Researcher: The target is a gluconate 2-dehydrogenase subunit 3 family protein from Mycobacteriaceae.

Target sequence: MTNQKLTDQRELLFQALVPTEAANLVALMENIVPHKDPELRDIVFYTALCFDAGLATATALRTEVRALLKELDQQAVKNGAASFAAATAEIQKSLLTAIEGRPIFQQLVYATVSDFYNRHIVWQAIGYPGLAQRDGQGYINQGFDVLDWAEATV

Starting minibinder: MEEIEEENISLDTVQKLSKLFLKIISLLKKAIKTSDKEERKELKKEIIELYRQLKRKGNDAFRGPIEKAMEYLRFL

Folding the sequences together gives this model.
Amino acid sequence: MTNQKLTDQRELLFQALVPTEAANLVALMENIVPHKDPELRDIVFYTALCFDAGLATATALRTEVRALLKELDQQAVKNGAASFAAATAEIQKSLLTAIEGRPIFQQLVYATVSDFYNRHIVWQAIGYPGLAQRDGQGYINQGFDVLDWAEATV
Amino acid sequence: MEEIEEENISLDTVQKLSKLFLKIISLLKKAIKTSDKEERKELKKEIIELYRQLKRKGNDAFRGPIEKAMEYLRFL
């Protein structure tokens, strides 16, 4: 009773996905971003939560994501795992590689990478909390237009 | 939207790019914290080289994160 309650508690925060789907989404996102650092594992969970919150109003995307997670689960079971989330890293990677060409996978990569690396917690971990205070007011707008990575910035 | 082509990315490639980006973030952290101006210069050169590798792979999913990281580099 107690262990089962602890295991399910974080996944109860999900709005659109049920706990098993939430666990599978987190496992999928963990394959997209490295998380050996314990602080980064919590960031992946919050990235999944933020994505799930967006699913509450994006009905078509929610349907596609749920169908993909169900398919991954079914394939994991065929490979001897209890679920996609419970599968070995090797099985998880193999199953994701098989679907990497699908548009829904590409959307999940974009959503995961853009949220994970832009998250304020990651930037605070590198010790840059003072960027907003650099040279006073207007910081939020100072650097955005001068970064042009598409044209071989430095 | 300018001349950006949408690119499918393999799982292996996204994992490699993620590791490269985390390396950039780690080096930025060191460059911000060091008081040794010569060490900071060398770290900036290393970050620029990794940035060029990341940009050369041309994946649109990393564009926003790359822009944010380069904003820090220009500040240094």
């Amino acid at each position: 009773m107690t262990n089962q309650k602890l295991t399910d508690q974080r996944e109860l925060l999900f709005q659109a996905l049920v706990p098993t789907e939430a666990a599978n989404l987190v496992a999928l996102m963990e394959n997209i971003v490295p998380h050996k650092d314990p602080e980064l594992r919590d960031i992946v969970f919050y990235t999944a939560l933020c994505f799930d919150a967006g699913l509450a109003t994006a009905t078509a995307l929610r349907t596609e994501v749920r169908a993909l997670l169900k398919e991954l689960d079914q394939q994991a079971v065929k490979n001897g795992a209890a679920s996609f989330a419970a599968a070995t890293a090797e099985i998880q990677k193999s199953l994701l590689t098989a679907i990497e060409g699908r548009p829904i996978f590409q959307q999940l990569v974009y959503a995961t990478v853009s949220d994970f690396y832009n998250r304020h917690i990651v930037w605070q971990a590198i010790g840059y909390p003072g960027l907003a205070q650099r040279d006073g007011q207007g910081y939020i707008n100072q650097g955005f237009d001068v970064l042009d990575w598409a044209e071989a910035t430095v | 939207m300018e001349e950006i082509e949408e690119e499918n990315i393999s799982l292996d490639t996204v994992q490699k790019l993620s590791k490269l980006f985390l390396k950039i973030i780690s080096l930025l952290k060191k460059a911000i914290k060091t008081s040794d101006k010569e060490e900071r210069k060398e770290l900036k050169k290393e970050i620029i080289e990794l940035y060029r590798q990341l940009k050369r792979k041309g994946n649109d999913a990393f564009r926003g994160p790359i822009e944010k990281a380069m904003e820090y580099l220009r500040f240094l």

Modeller: All the structures and binding outcomes here are predicted, not measured.

Researcher: What do the binder replacements E67D and R74H do to predicted binding?

Modeller: Nothing notable; it holds steady in the model. Both sit in the third helix, where neither original residue has steady target contact. D67 still has none, while H74 settles against target W149 without evident benefit. The starting design remains the template, the best so far.

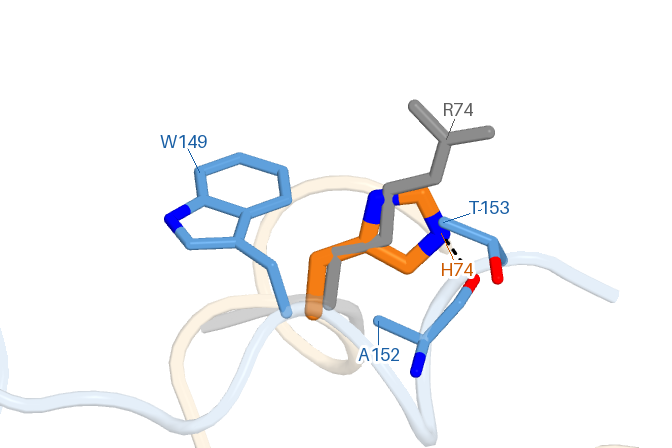
R74H near target W149, A152 and T153, with the old side chain gray, the new one orange and target residues blue. Dashes in these pictures mark polar contacts in a single prediction; the description keeps to bonds found in a majority of the models.

Researcher: Before I put K55R on the order sheet, is it expected to hurt binding?

Modeller: No, it's predicted to be essentially neutral. This second-helix position keeps its positive charge and makes no lasting target contact either way. The binder shifts, bringing its I32 against target L131, but the template stays.

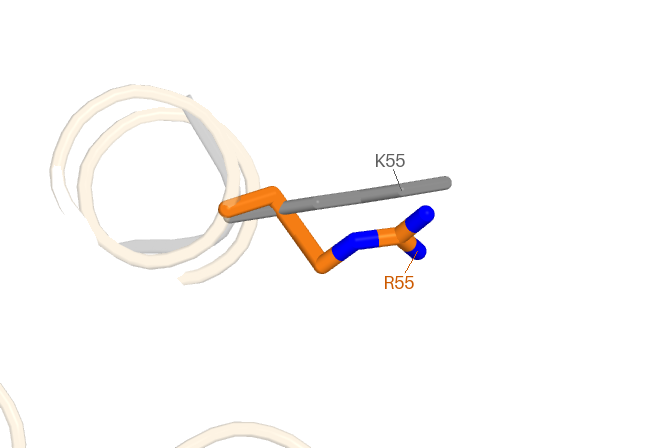
K55R, with no target residue close enough to draw.

Researcher: Would E7D with L28M hurt the binder's modelled grip?

Modeller: No, predicted binding holds steady despite a shift in pose. Either acid at loop position 7 only grazes target Q106, and neither residue at first-helix position 28 engages the target. We keep neither replacement.

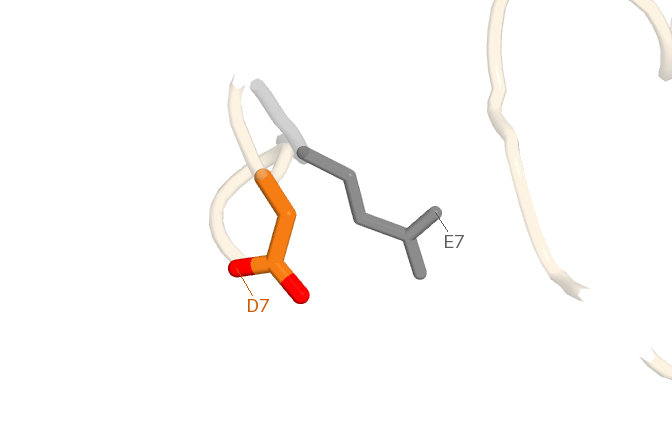
E7D, with no target residue near enough to show.

Researcher: Do E3P and S18R improve the computed fit at the interface?

Modeller: Yes, predicted binding improves. Loop position 3 stays clear of the target. In the first helix, S18 hydrogen-bonds to target Y117 and the backbone of target I32. R18 trades those bonds for one to the target's P34 backbone, while lying along V33, P34 and Y117. As the pose shifts, binder Q15 takes up bonding to that I32 backbone. Arginine's long stem and polar tip seem suited here, though this step doesn't separate the replacements. Both enter the template.

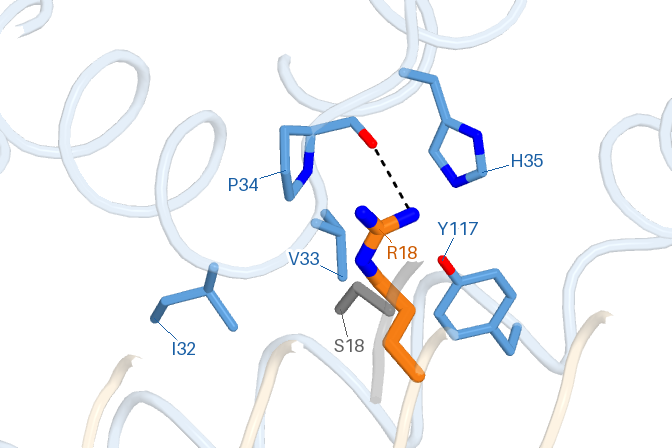
S18R among target I32, V33, P34, H35 and Y117.

Researcher: Is predicted binding enhanced by R18L?

Modeller: No, it's predicted to be greatly diminished. Leucine still meets target V33 and Y117 but loses both the packing and the hydrogen bond at P34. Binder F62 also leaves Y117. With only one replacement, this suggests that a hydrophobic side chain cannot substitute for arginine's reach and hydrogen bonding. R18 stays.

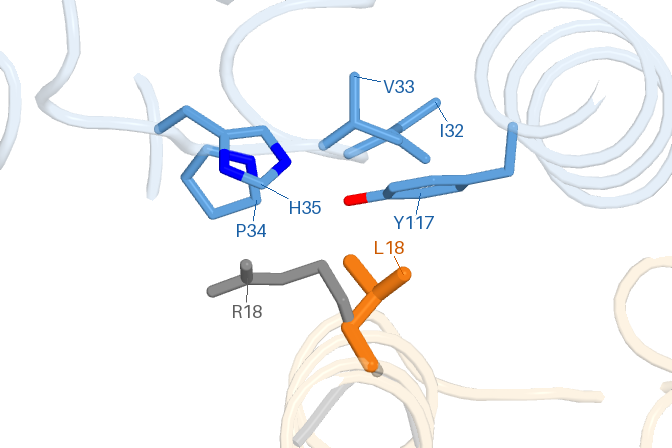
R18L beside target I32, V33, P34, H35 and Y117.

Researcher: What do S10P and R40M do in the model?

Modeller: They weaken predicted binding. S10, in the loop before the first helix, rests on target E100, which proline only brushes, and binder I9 stops packing against target Q106. Second-helix position 40 has no steady target contact before or after. Proline may constrain the loop awkwardly, but R40M could contribute. Neither is kept.

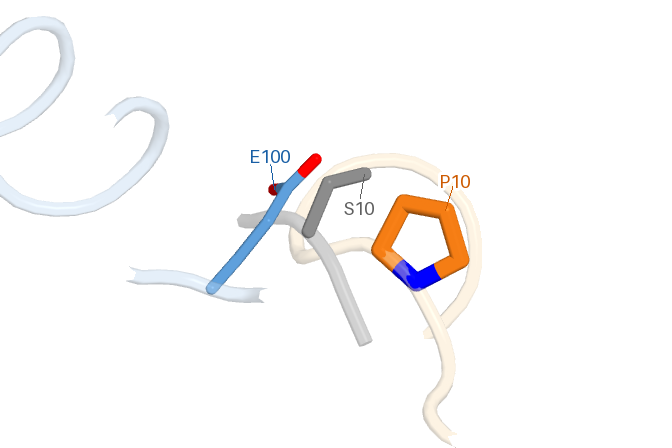
S10P next to target E100.

Researcher: Before I order F21Y with I25F, does the model say they hurt?

Modeller: Yes, predicted binding suffers. In the first helix, F21 lies against target Y117 and I126. Tyrosine adds a hydrogen bond to the Y117 backbone but loses I126. F25 meets target I126 and Y128, as isoleucine does. The added bulk may displace the helix, since the pose shifts and binder I9 stops packing on target Q106. The template is unchanged.

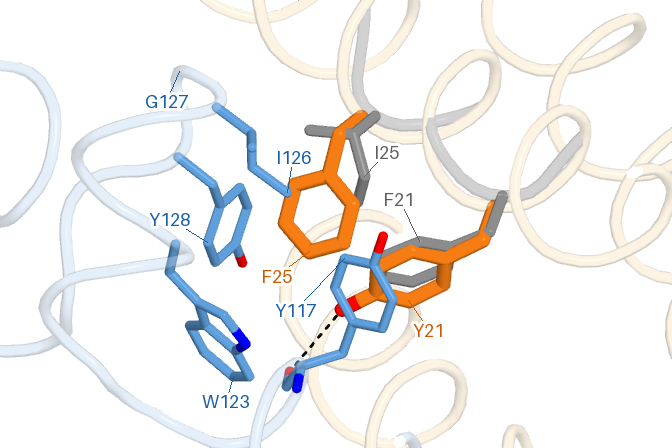
F21Y and I25F with target Y117, W123, I126, G127 and Y128.

Researcher: Would N8K with F21V loosen the predicted grip?

Modeller: Yes, they weaken it sharply in the model. Loop residue N8 hydrogen-bonds to the target's G101 backbone and nestles against G101 and Q106, whereas lysine only skims them. Valine, apparently too short, loses F21's contacts with target Y117 and I126. Either loss could be responsible, and we drop both replacements.

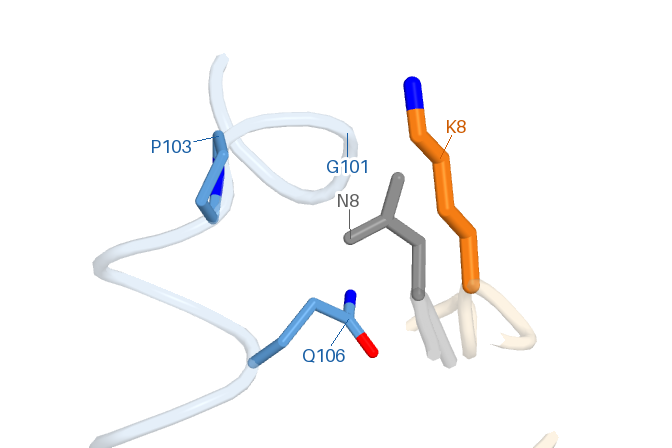
N8K near target G101, P103 and Q106.

Researcher: Do K29I and I32V improve modelled complementarity?

Modeller: Yes, predicted binding improves. Both lie toward the end of the binder's first helix. K29 hardly reaches target G127, but isoleucine fits against I126, G127 and Y128. V32 keeps the contact with target P129 and adds Y128. The pose shifts, bringing binder F21 and I25 onto target W123. Branched hydrophobic residues plausibly suit this largely nonpolar stretch, and the pair joins the template.

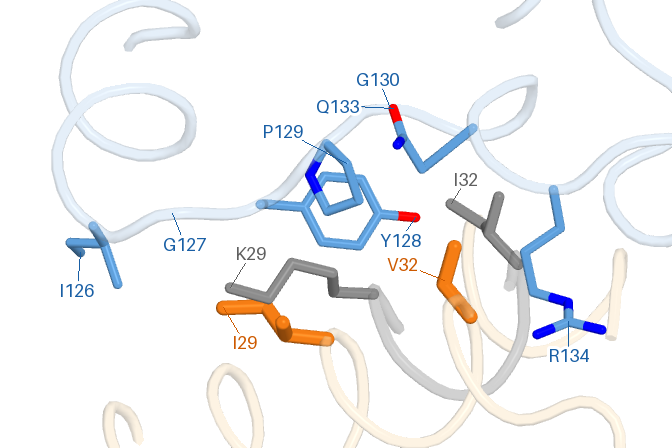
K29I and I32V along target I126, G127, Y128, P129, G130, Q133 and R134.

Researcher: Is computed binding enhanced by R18P with S35T?

Modeller: No, it's predicted to fall steeply. In this template, R18 hydrogen-bonds to target Y117 as well as P34. Proline retains only packing on Y117 and, lacking a backbone NH, may distort the helix. Loop position 35 remains off the interface, so R18P is the likelier cause. Neither carries forward.

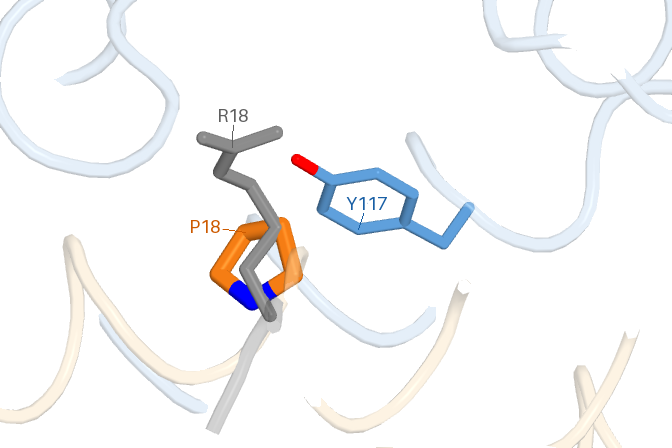
R18P beside target Y117.

Researcher: What do V14I and I25K do to predicted binding?

Modeller: They weaken it severely, and the model finds no reliable bound arrangement. In the template's first helix, V14 contacts target V109, and I25 contacts target W123 and I126. A charge on that hydrophobic patch could be costly, as could crowding at 14, but there are no trustworthy new contacts to tell us. The template stands.

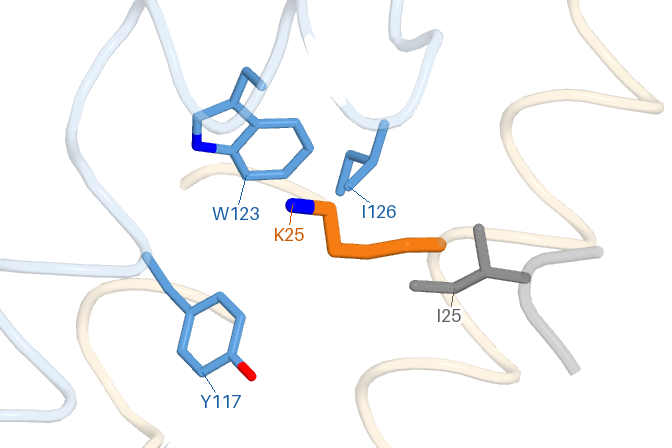
I25K with target Y117, W123 and I126.

Researcher: Before G64I and Y72F go on the order sheet, are they predicted to hurt?

Modeller: Yes, modelled binding suffers. Both are in the third helix. G64 grazes target N118, and isoleucine grazes target Y110 instead. Y72 meets target W123, Y128 and L131, but phenylalanine keeps only Y128. Binder F21 and L28 also leave W123, so poorer packing around that ring may explain it. We can't apportion the effect, and keep neither.

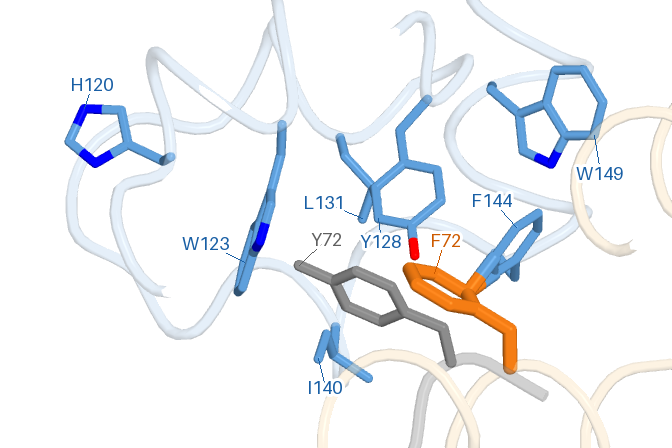
Y72F among target H120, W123, Y128, L131, I140, F144 and W149.

Researcher: Would R40N with K68L hurt the computed grip?

Modeller: Yes, predicted binding drops heavily. Position 40 again stays off the target. Third-helix K68 rests on target W123, and leucine keeps that contact and adds F144. However, binder F21 loses target W123, and binder L22 loses target H35 and Y117. That may outweigh the gain, though the contacts don't reveal which replacement causes it. Both are set aside.

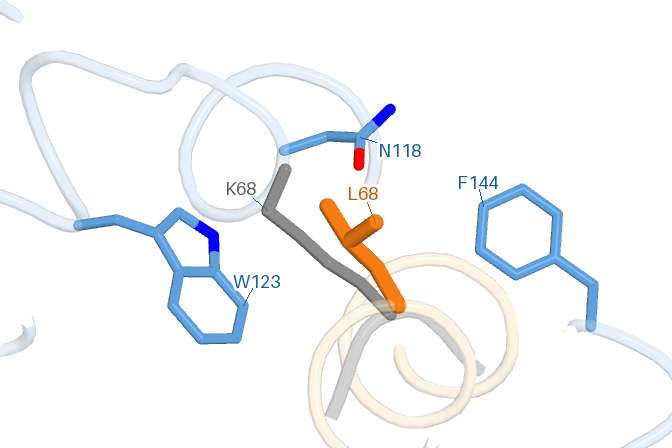
K68L near target N118, W123 and F144.

Researcher: Does Y72I improve the predicted fit?

Modeller: Yes, binding improves in the model. Isoleucine retains tyrosine's target partners W123, Y128 and L131. Binder K33 gains target P129 and binder K68 gains target W149, although F21, I25 and V32 lose some packing. This step isolates the replacement, so the position evidently needs neither a ring nor a hydroxyl; a compact branched residue may simply fit better. I72 enters the template.

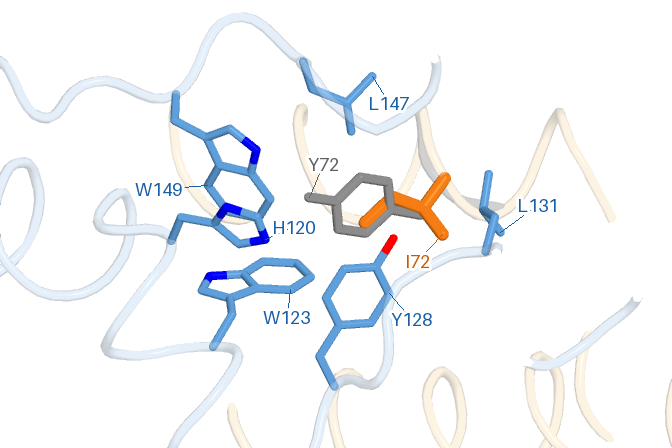
Y72I among target H120, W123, Y128, L131, L147 and W149.

Researcher: Is modelled binding enhanced by S10T with P65A?

Modeller: No, it's predicted to be much diminished. T10 sits closer against target E100 than serine does. Third-helix P65 lies against target Y117 and N118; alanine keeps Y117 and swaps the N118 packing for a hydrogen bond through its backbone. The pose shifts, R18 loses its bond to Y117, and binder L22 and L28 lose packing. Proline's rigid ring may help seat the binder, but that isn't isolated. We keep the template.

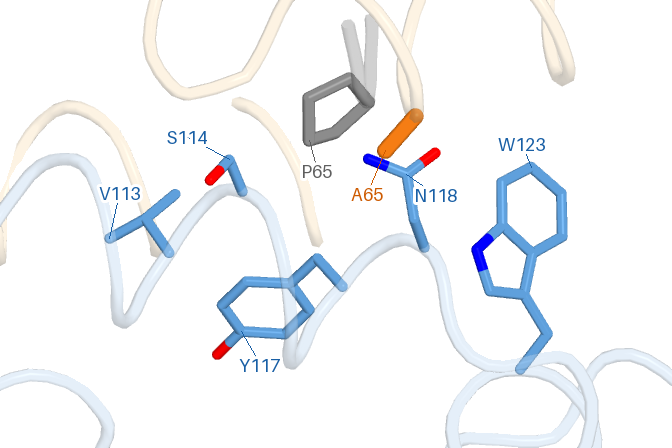
P65A with target V113, S114, Y117, N118 and W123.

Researcher: What do R18G and G64A do in the predictions?

Modeller: They greatly weaken predicted binding. Glycine forfeits arginine's hydrogen bonds and packing, leaving a glancing touch on target Y117, and binder Q15 loses its bond to target I32. A64 only brushes target N118, as G64 does. Losing arginine is the likelier cause, consistent with R18L. Neither is retained.

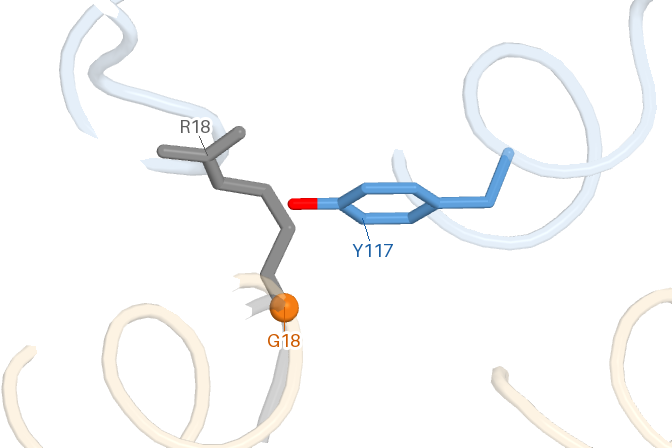
R18G near target Y117.

Researcher: Which design comes out best overall?

Modeller: The one carrying E3P, S18R, K29I, I32V and Y72I. Its predicted binding is far better than the start's, with a confidently modelled interface.

Its sequence: MEPIEEENISLDTVQKLRKLFLKIISLLIKAVKTSDKEERKELKKEIIELYRQLKRKGNDAFRGPIEKAMEILRFL

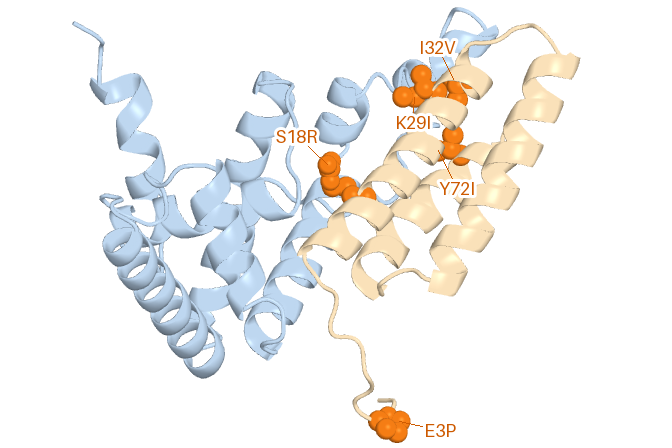
The final complex, with the target pale blue, the binder pale orange and side chains that differ from the start as orange spheres.

Researcher: What does this target want from a binder?

Modeller: The predictions favor arginine at binder position 18, spanning target V33, P34 and Y117 with packing and hydrogen bonds. They also favor branched hydrophobic residues at 25, 29, 32 and 72, covering the target's W123 to L131 stretch. Of the gains, only Y72I is shown alone.

The best design also keeps F21, L22 and P65 against target Y117, V14 against V109, A61 and F62 against V113, and K68 against W123 and W149. Polar anchors complete it: binder N8 and Q15 bond to the target backbone, and D12 forms a salt bridge with target K93.

The predictions argue most clearly against giving up R18. On evidence from paired replacements, they also discourage a charge at 25, resizing F21, proline at 10, and replacing N8, P65 or K68. Conservative replacements at the margins change little, and an extra contact may not pay if others are lost around target Y117 and W123.